Biochemist: The target is a bacterial FeoA domain protein: MNNNSNEKHEHMNSEEDSSSGSAFPLTFASEGQKVRIVALKGGRGFQERLISMGFNAGDEIEIVQSRQQGSVLVASEGGRYILGGGMAQKIMVVQI

The starting binder is a nanobody: QVQLVESGGGLVQAGGSLRLSCAASGFTGRVSIMAWYRQAPGKEREWVAAIFTGDGSTRYADSVKGRFTISRDNAKNTVYLQMNSLKPEDTAVYYCNVYELTRSGTIEDYWGQGTQVTVSA

Structure prediction before any mutation:
Amino acid sequence: MNNNSNEKHEHMNSEEDSSSGSAFPLTFASEGQKVRIVALKGGRGFQERLISMGFNAGDEIEIVQSRQQGSVLVASEGGRYILGGGMAQKIMVVQI
Amino acid sequence: QVQLVESGGGLVQAGGSLRLSCAASGFTGRVSIMAWYRQAPGKEREWVAAIFTGDGSTRYADSVKGRFTISRDNAKNTVYLQMNSLKPEDTAVYYCNVYELTRSGTIEDYWGQGTQVTVSA
């Protein structure tokens, strides 16, 4: 549950010390960081592809390695996956 | 309307420096993250650097660590990329990418048109 989840979609109008800066694209995560997926961006077809690969809102993942060209190696309950930079940019996460 | 205007690209010899700027305007919400990406011919666009406006923290792709510095003007929504010790493999179109926390609580991102950086041997 999020303290701000019950009004204009998560109550992000206070200064940055609330949770306005908590969500970011997976691309910007550091190696070893654990994150939770909060949203998938992009078109419906792209989102369905990510979901079929096992990346859903609520899932927790760990960044194993930042790779060249913006791709990232992540670990989830289903295994390890290389996500291209275009995919990683569209996976919005929060640090856990 | 959100507008992102990049500038500062150009032709430079290897070992040289360039400073890119991106002026961002037209936001009704709060800018939360400002970032740079680049795309070389025949390659996918790749992330270069990001700065979080809340705490000022920065992150860099490994290929540019120690050579590139991202910064912002606190009074404006303007982000900079200082690029030192440039190499031919840094040749690319550089794009500004900005994330907005909208008044409705959603997170939207925007892209500039890009500025060409060419590093000659």

How does it sit?

Structural biologist: The structures and binding effects are all predictions and may be mistaken. Numbering is sequential along each chain, not by an antibody scheme. The binder's I33, W47, A50, F52, R59 and Y99 gather around the target's helical F28. In CDR3, L101 meets target S20, I107 lies against target A23 and M92, and D109 forms a salt bridge with target K41. The framework also reaches target Q69 and Q89.

Biochemist: What does S32Q do in CDR1?

Structural biologist: It is predicted to diminish binding. S32 has no stable partner, and the longer, polar glutamine only grazes target S22 and A23. Meanwhile, binder Y37 loses target Q89, which may contribute.

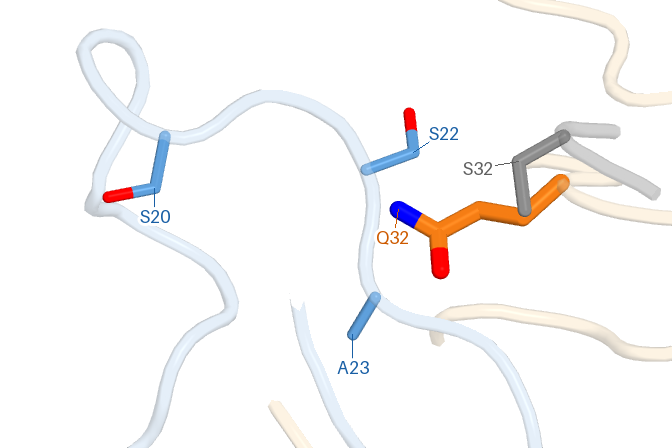
S32Q beside target S20, S22 and A23, with the old side chain gray, the new one orange and target residues blue. These views use one predicted model apiece and draw its polar contacts as dashes; only those that persist from model to model count as bonds in the text.

Biochemist: And L101Q in CDR3?

Structural biologist: Predicted binding is about the same. Leucine's contact with target S20 disappears and the pose moves, so that contact seems dispensable. The starting sequence remains the working design.

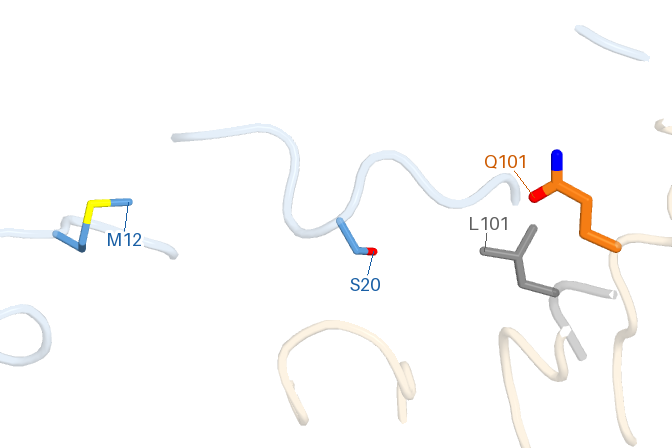
L101Q with target M12 and S20.

Biochemist: What about S104D, further along that loop?

Structural biologist: It is predicted to be tolerated, without gain. Neither serine nor the negatively charged aspartate steadily engages the target.

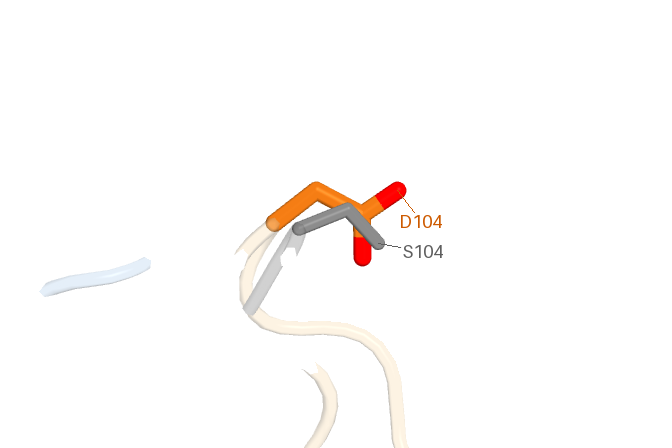
S104D, with the old binder overlaid on the new pose and no target residue close enough to draw.

Biochemist: How does A50I fare in CDR2?

Structural biologist: This variant is expected to be a stronger binder and becomes the working design. Both residues touch target F28, but isoleucine plausibly fills the space beside the ring better. The framework contacts also change: E44 meets target Q69, E46 meets target Q68, and W47 forms a backbone-to-backbone hydrogen bond with that Q68. Binder Y37, W47 and F52 lose target Q89, T27 and F28, respectively.

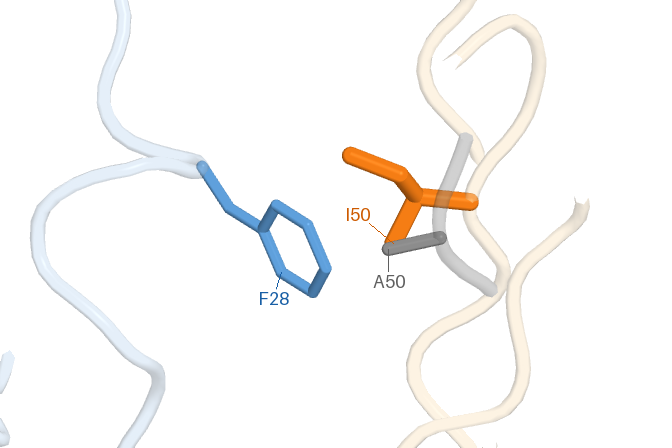
A50I with target F28.

Biochemist: What happens with Y99V in CDR3?

Structural biologist: Predicted binding is far weaker. Tyrosine rests against target P25, F28 and M92, whereas valine yields no reliable pose. It is probably too short to span that hydrophobic patch.

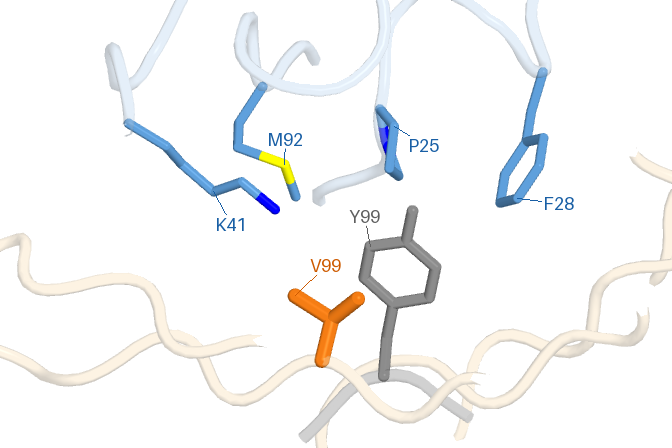
Y99V with target P25, F28, K41 and M92.

Biochemist: Back in CDR1, what about S32L?

Structural biologist: That is predicted to boost binding, and it joins A50I in the working design. Serine only brushes target G21, while leucine settles against it. Glycine leaves its backbone accessible, and a nonpolar side chain may cover it better than serine or glutamine.

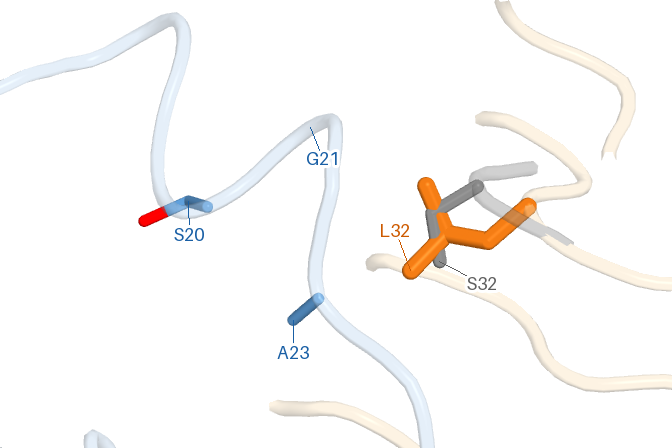
S32L with target S20, G21 and A23.

Biochemist: And D109K in CDR3?

Structural biologist: It is predicted to be severely damaging. Aspartate pairs with target K41 and hydrogen-bonds to target Q89. With lysine, no dependable pose emerges, plausibly because a positive charge now faces another.

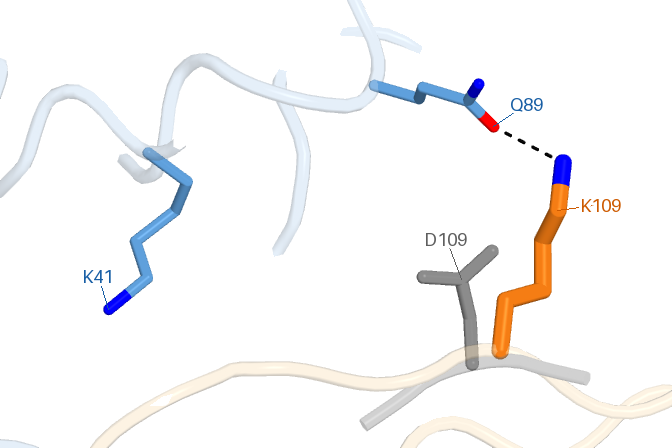
D109K with target K41 and Q89.

Biochemist: How does L101W compare?

Structural biologist: It is expected to be a weaker binder. Tryptophan keeps the contact with target S20 and adds G21, and binder E46 gains a hydrogen bond to target Q69. However, binder I107 loses its backbone hydrogen bond to target K41, suggesting that the bulky ring disturbs CDR3.

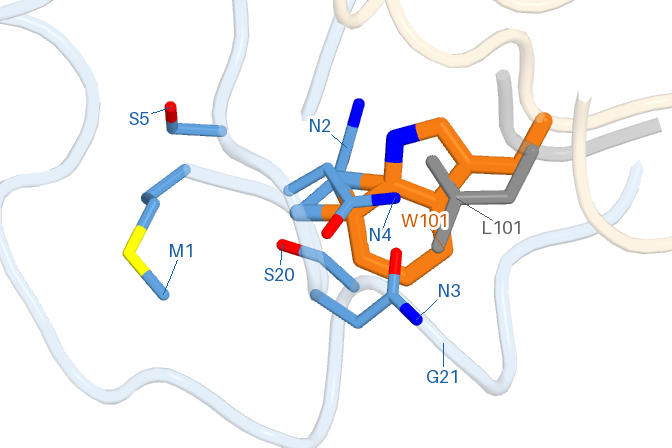
L101W with target S20, G21 and M1 through S5.

Biochemist: What does S104Y do?

Structural biologist: Predicted binding hardly changes. Like serine and aspartate, tyrosine finds no lasting partner from this part of CDR3, and S104 stays.

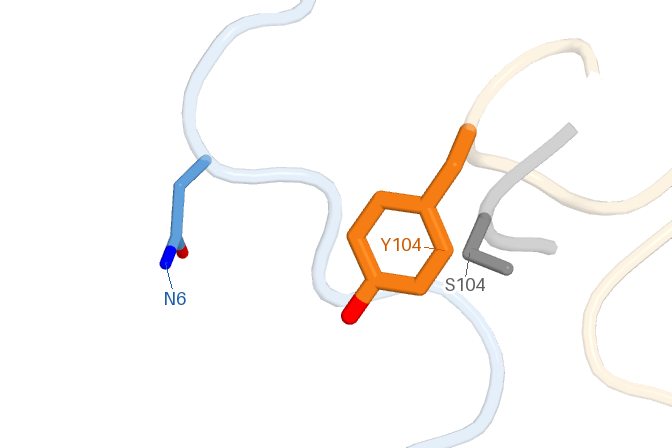
S104Y with target N6.

Biochemist: What about I50W in CDR2?

Structural biologist: This substitution is predicted to diminish binding sharply. Isoleucine fits against target F28, but the tryptophan variant cannot be placed with confidence. Its double ring probably overfills the space.

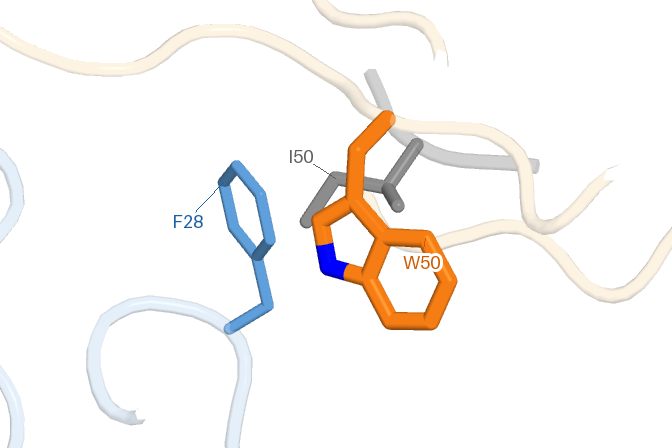
I50W with target F28.

Biochemist: And I50M?

Structural biologist: Predicted binding is again much weaker, with no trustworthy pose to replace isoleucine's fit against target F28. Methionine is hydrophobic too, but longer and unbranched, so shape seems to matter here.

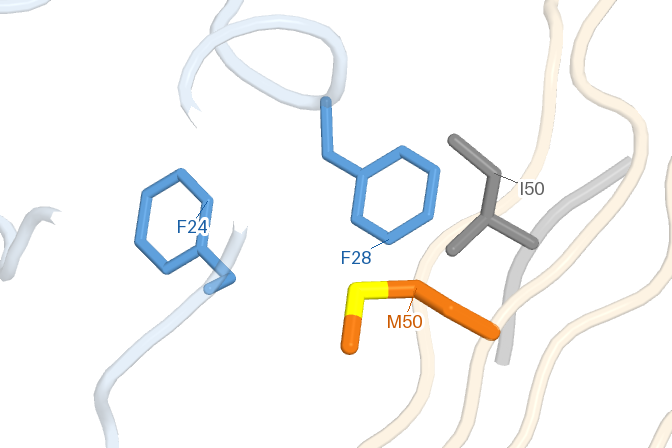
I50M with target F24 and F28.

Biochemist: How does R59Q fare, also in CDR2?

Structural biologist: It is predicted to be damaging. Arginine hydrogen-bonds to the backbone of target F28 and A29 and lies against S30. Glutamine merely skims F28 and S30 as the binder repositions, probably lacking the reach for those bonds.

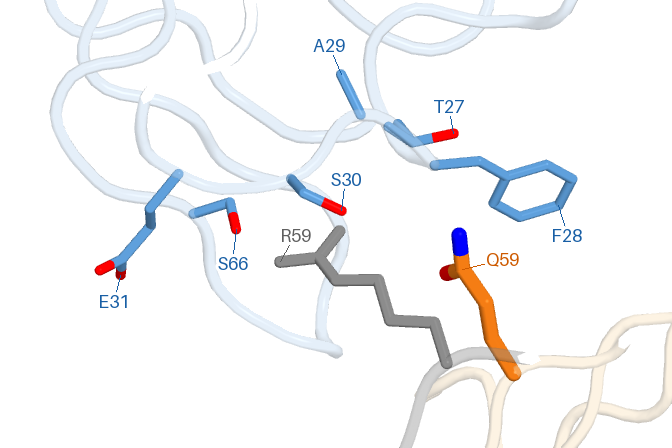
R59Q with target T27 through E31 and S66.

Biochemist: What happens with I107F in CDR3?

Structural biologist: It is predicted to be advantageous and enters the working design. Isoleucine touches target M92 and makes a backbone hydrogen bond to K41. Phenylalanine lacks that bond but spreads across target A23, V38, A39, K41 and M92. Its broad ring appears to suit this largely nonpolar surface, formed mostly by strands.

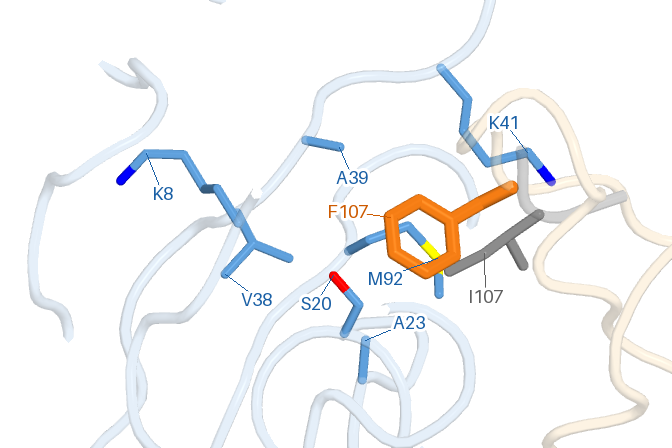
I107F with target residues including A23, V38, A39, K41 and M92.

Biochemist: And F107T from there?

Structural biologist: That variant is expected to be a far weaker binder. Of the ring's target partners, only M92 remains. Small, polar threonine presumably leaves the patch uncovered.

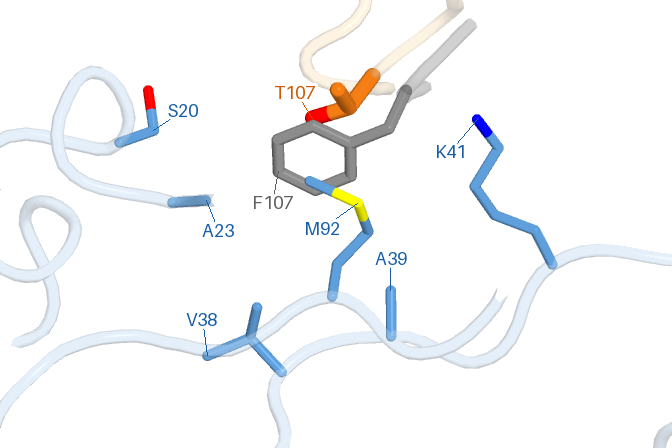
F107T with target S20, A23, V38, A39, K41 and M92.

Biochemist: What about F107L?

Structural biologist: It is predicted to diminish binding greatly. Leucine retains target A23 and M92 but loses V38, A39 and K41, and the binder sits differently. Hydrophobicity alone apparently cannot replace the ring's reach, and F107 stays.

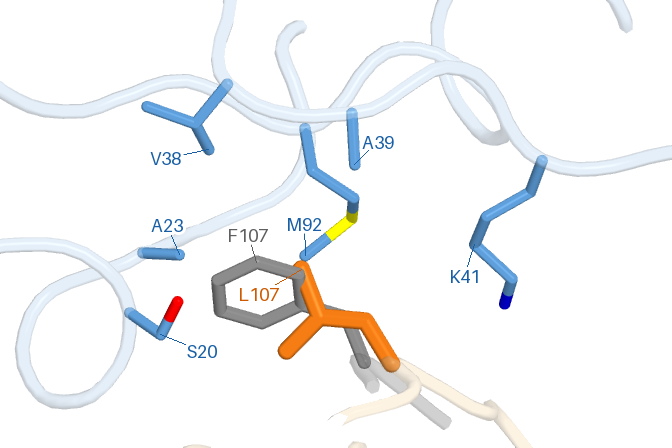
F107L with target S20, A23, V38, A39, K41 and M92.

Biochemist: How does L101Y compare?

Structural biologist: It is expected to bind about equally well. Tyrosine rests on target S20 just as leucine does, and its ring finds no new partner, so leucine is kept.

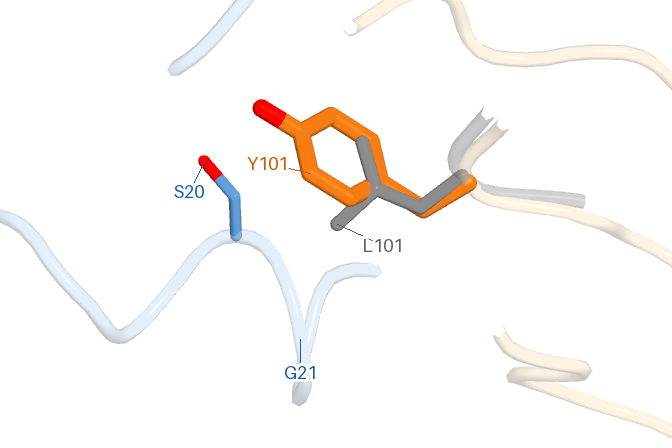
L101Y with target S20 and G21.

Biochemist: What does D55N do in CDR2?

Structural biologist: Predicted binding is essentially unchanged. Neither aspartate nor its neutral counterpart holds a target contact. Binder F107 loses its contact with target K41, at no evident cost. D55 stays.

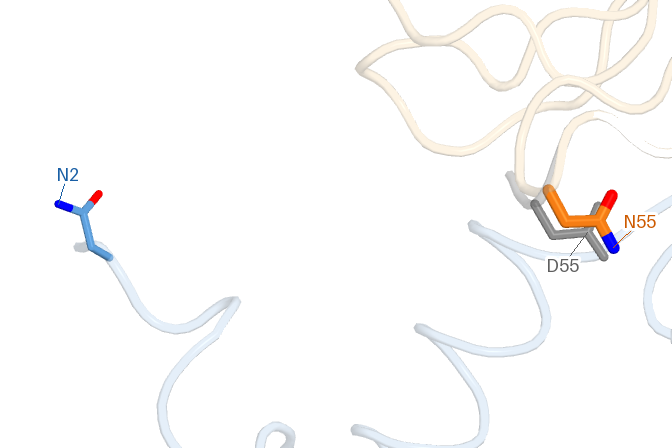
D55N with target N2.

Biochemist: And R30K in CDR1?

Structural biologist: It is predicted to be tolerated, with no advantage, and is not carried forward. Both positively charged residues only graze target G21.

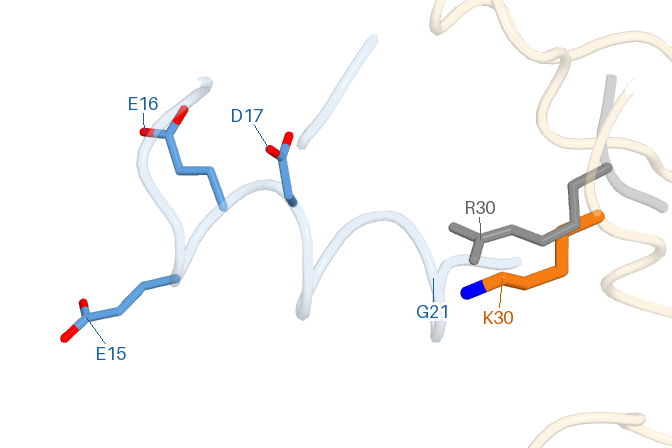
R30K with target E15, E16, D17 and G21.

Biochemist: Which design comes out best overall?

Structural biologist: S32L+A50I+I107F, which is expected to be a much stronger binder than the start and has a confidently modelled interface: QVQLVESGGGLVQAGGSLRLSCAASGFTGRVLIMAWYRQAPGKEREWVAIIFTGDGSTRYADSVKGRFTISRDNAKNTVYLQMNSLKPEDTAVYYCNVYELTRSGTFEDYWGQGTQVTVSA

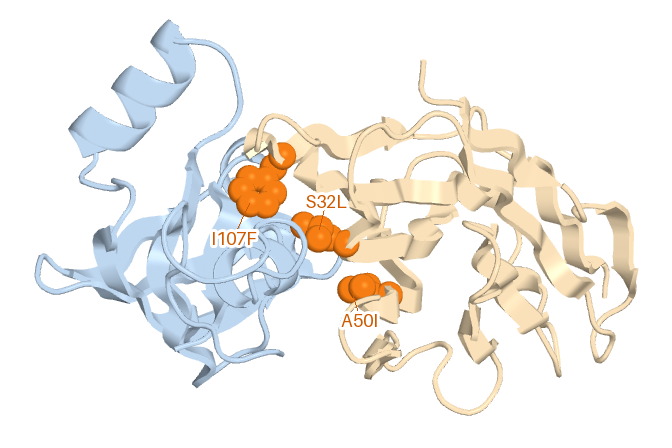
The whole final complex, with the target pale blue, the binder pale orange and the side chains of S32L+A50I+I107F as orange spheres.

Biochemist: So what does this target want from a binder?

Structural biologist: The predictions favor closely fitted hydrophobic side chains around target F28 and M92. On the binder, that means branched isoleucine at 50 against F28, tyrosine at 99 spanning P25, F28 and M92, and phenylalanine at 107 extending from M92 across V38 and A39. Leucine at 32 adds nonpolar cover over target G21.

They also favor keeping the surrounding polar anchors: binder R59 for the backbone of target F28, and binder D109 for target K41 and Q89. Framework E44, E46 and W47 lie along target Q68 and Q69, although no substitution tests them directly. Binder positions 30, 55 and 104 appear indifferent to the changes tried, and 101 accepts glutamine or tyrosine.

The predictions argue against shrinking the aromatics at 99 and 107, reversing the charge at 109, and placing methionine or tryptophan at 50. They also disfavor, less severely, glutamine at 32 or 59 and tryptophan at 101.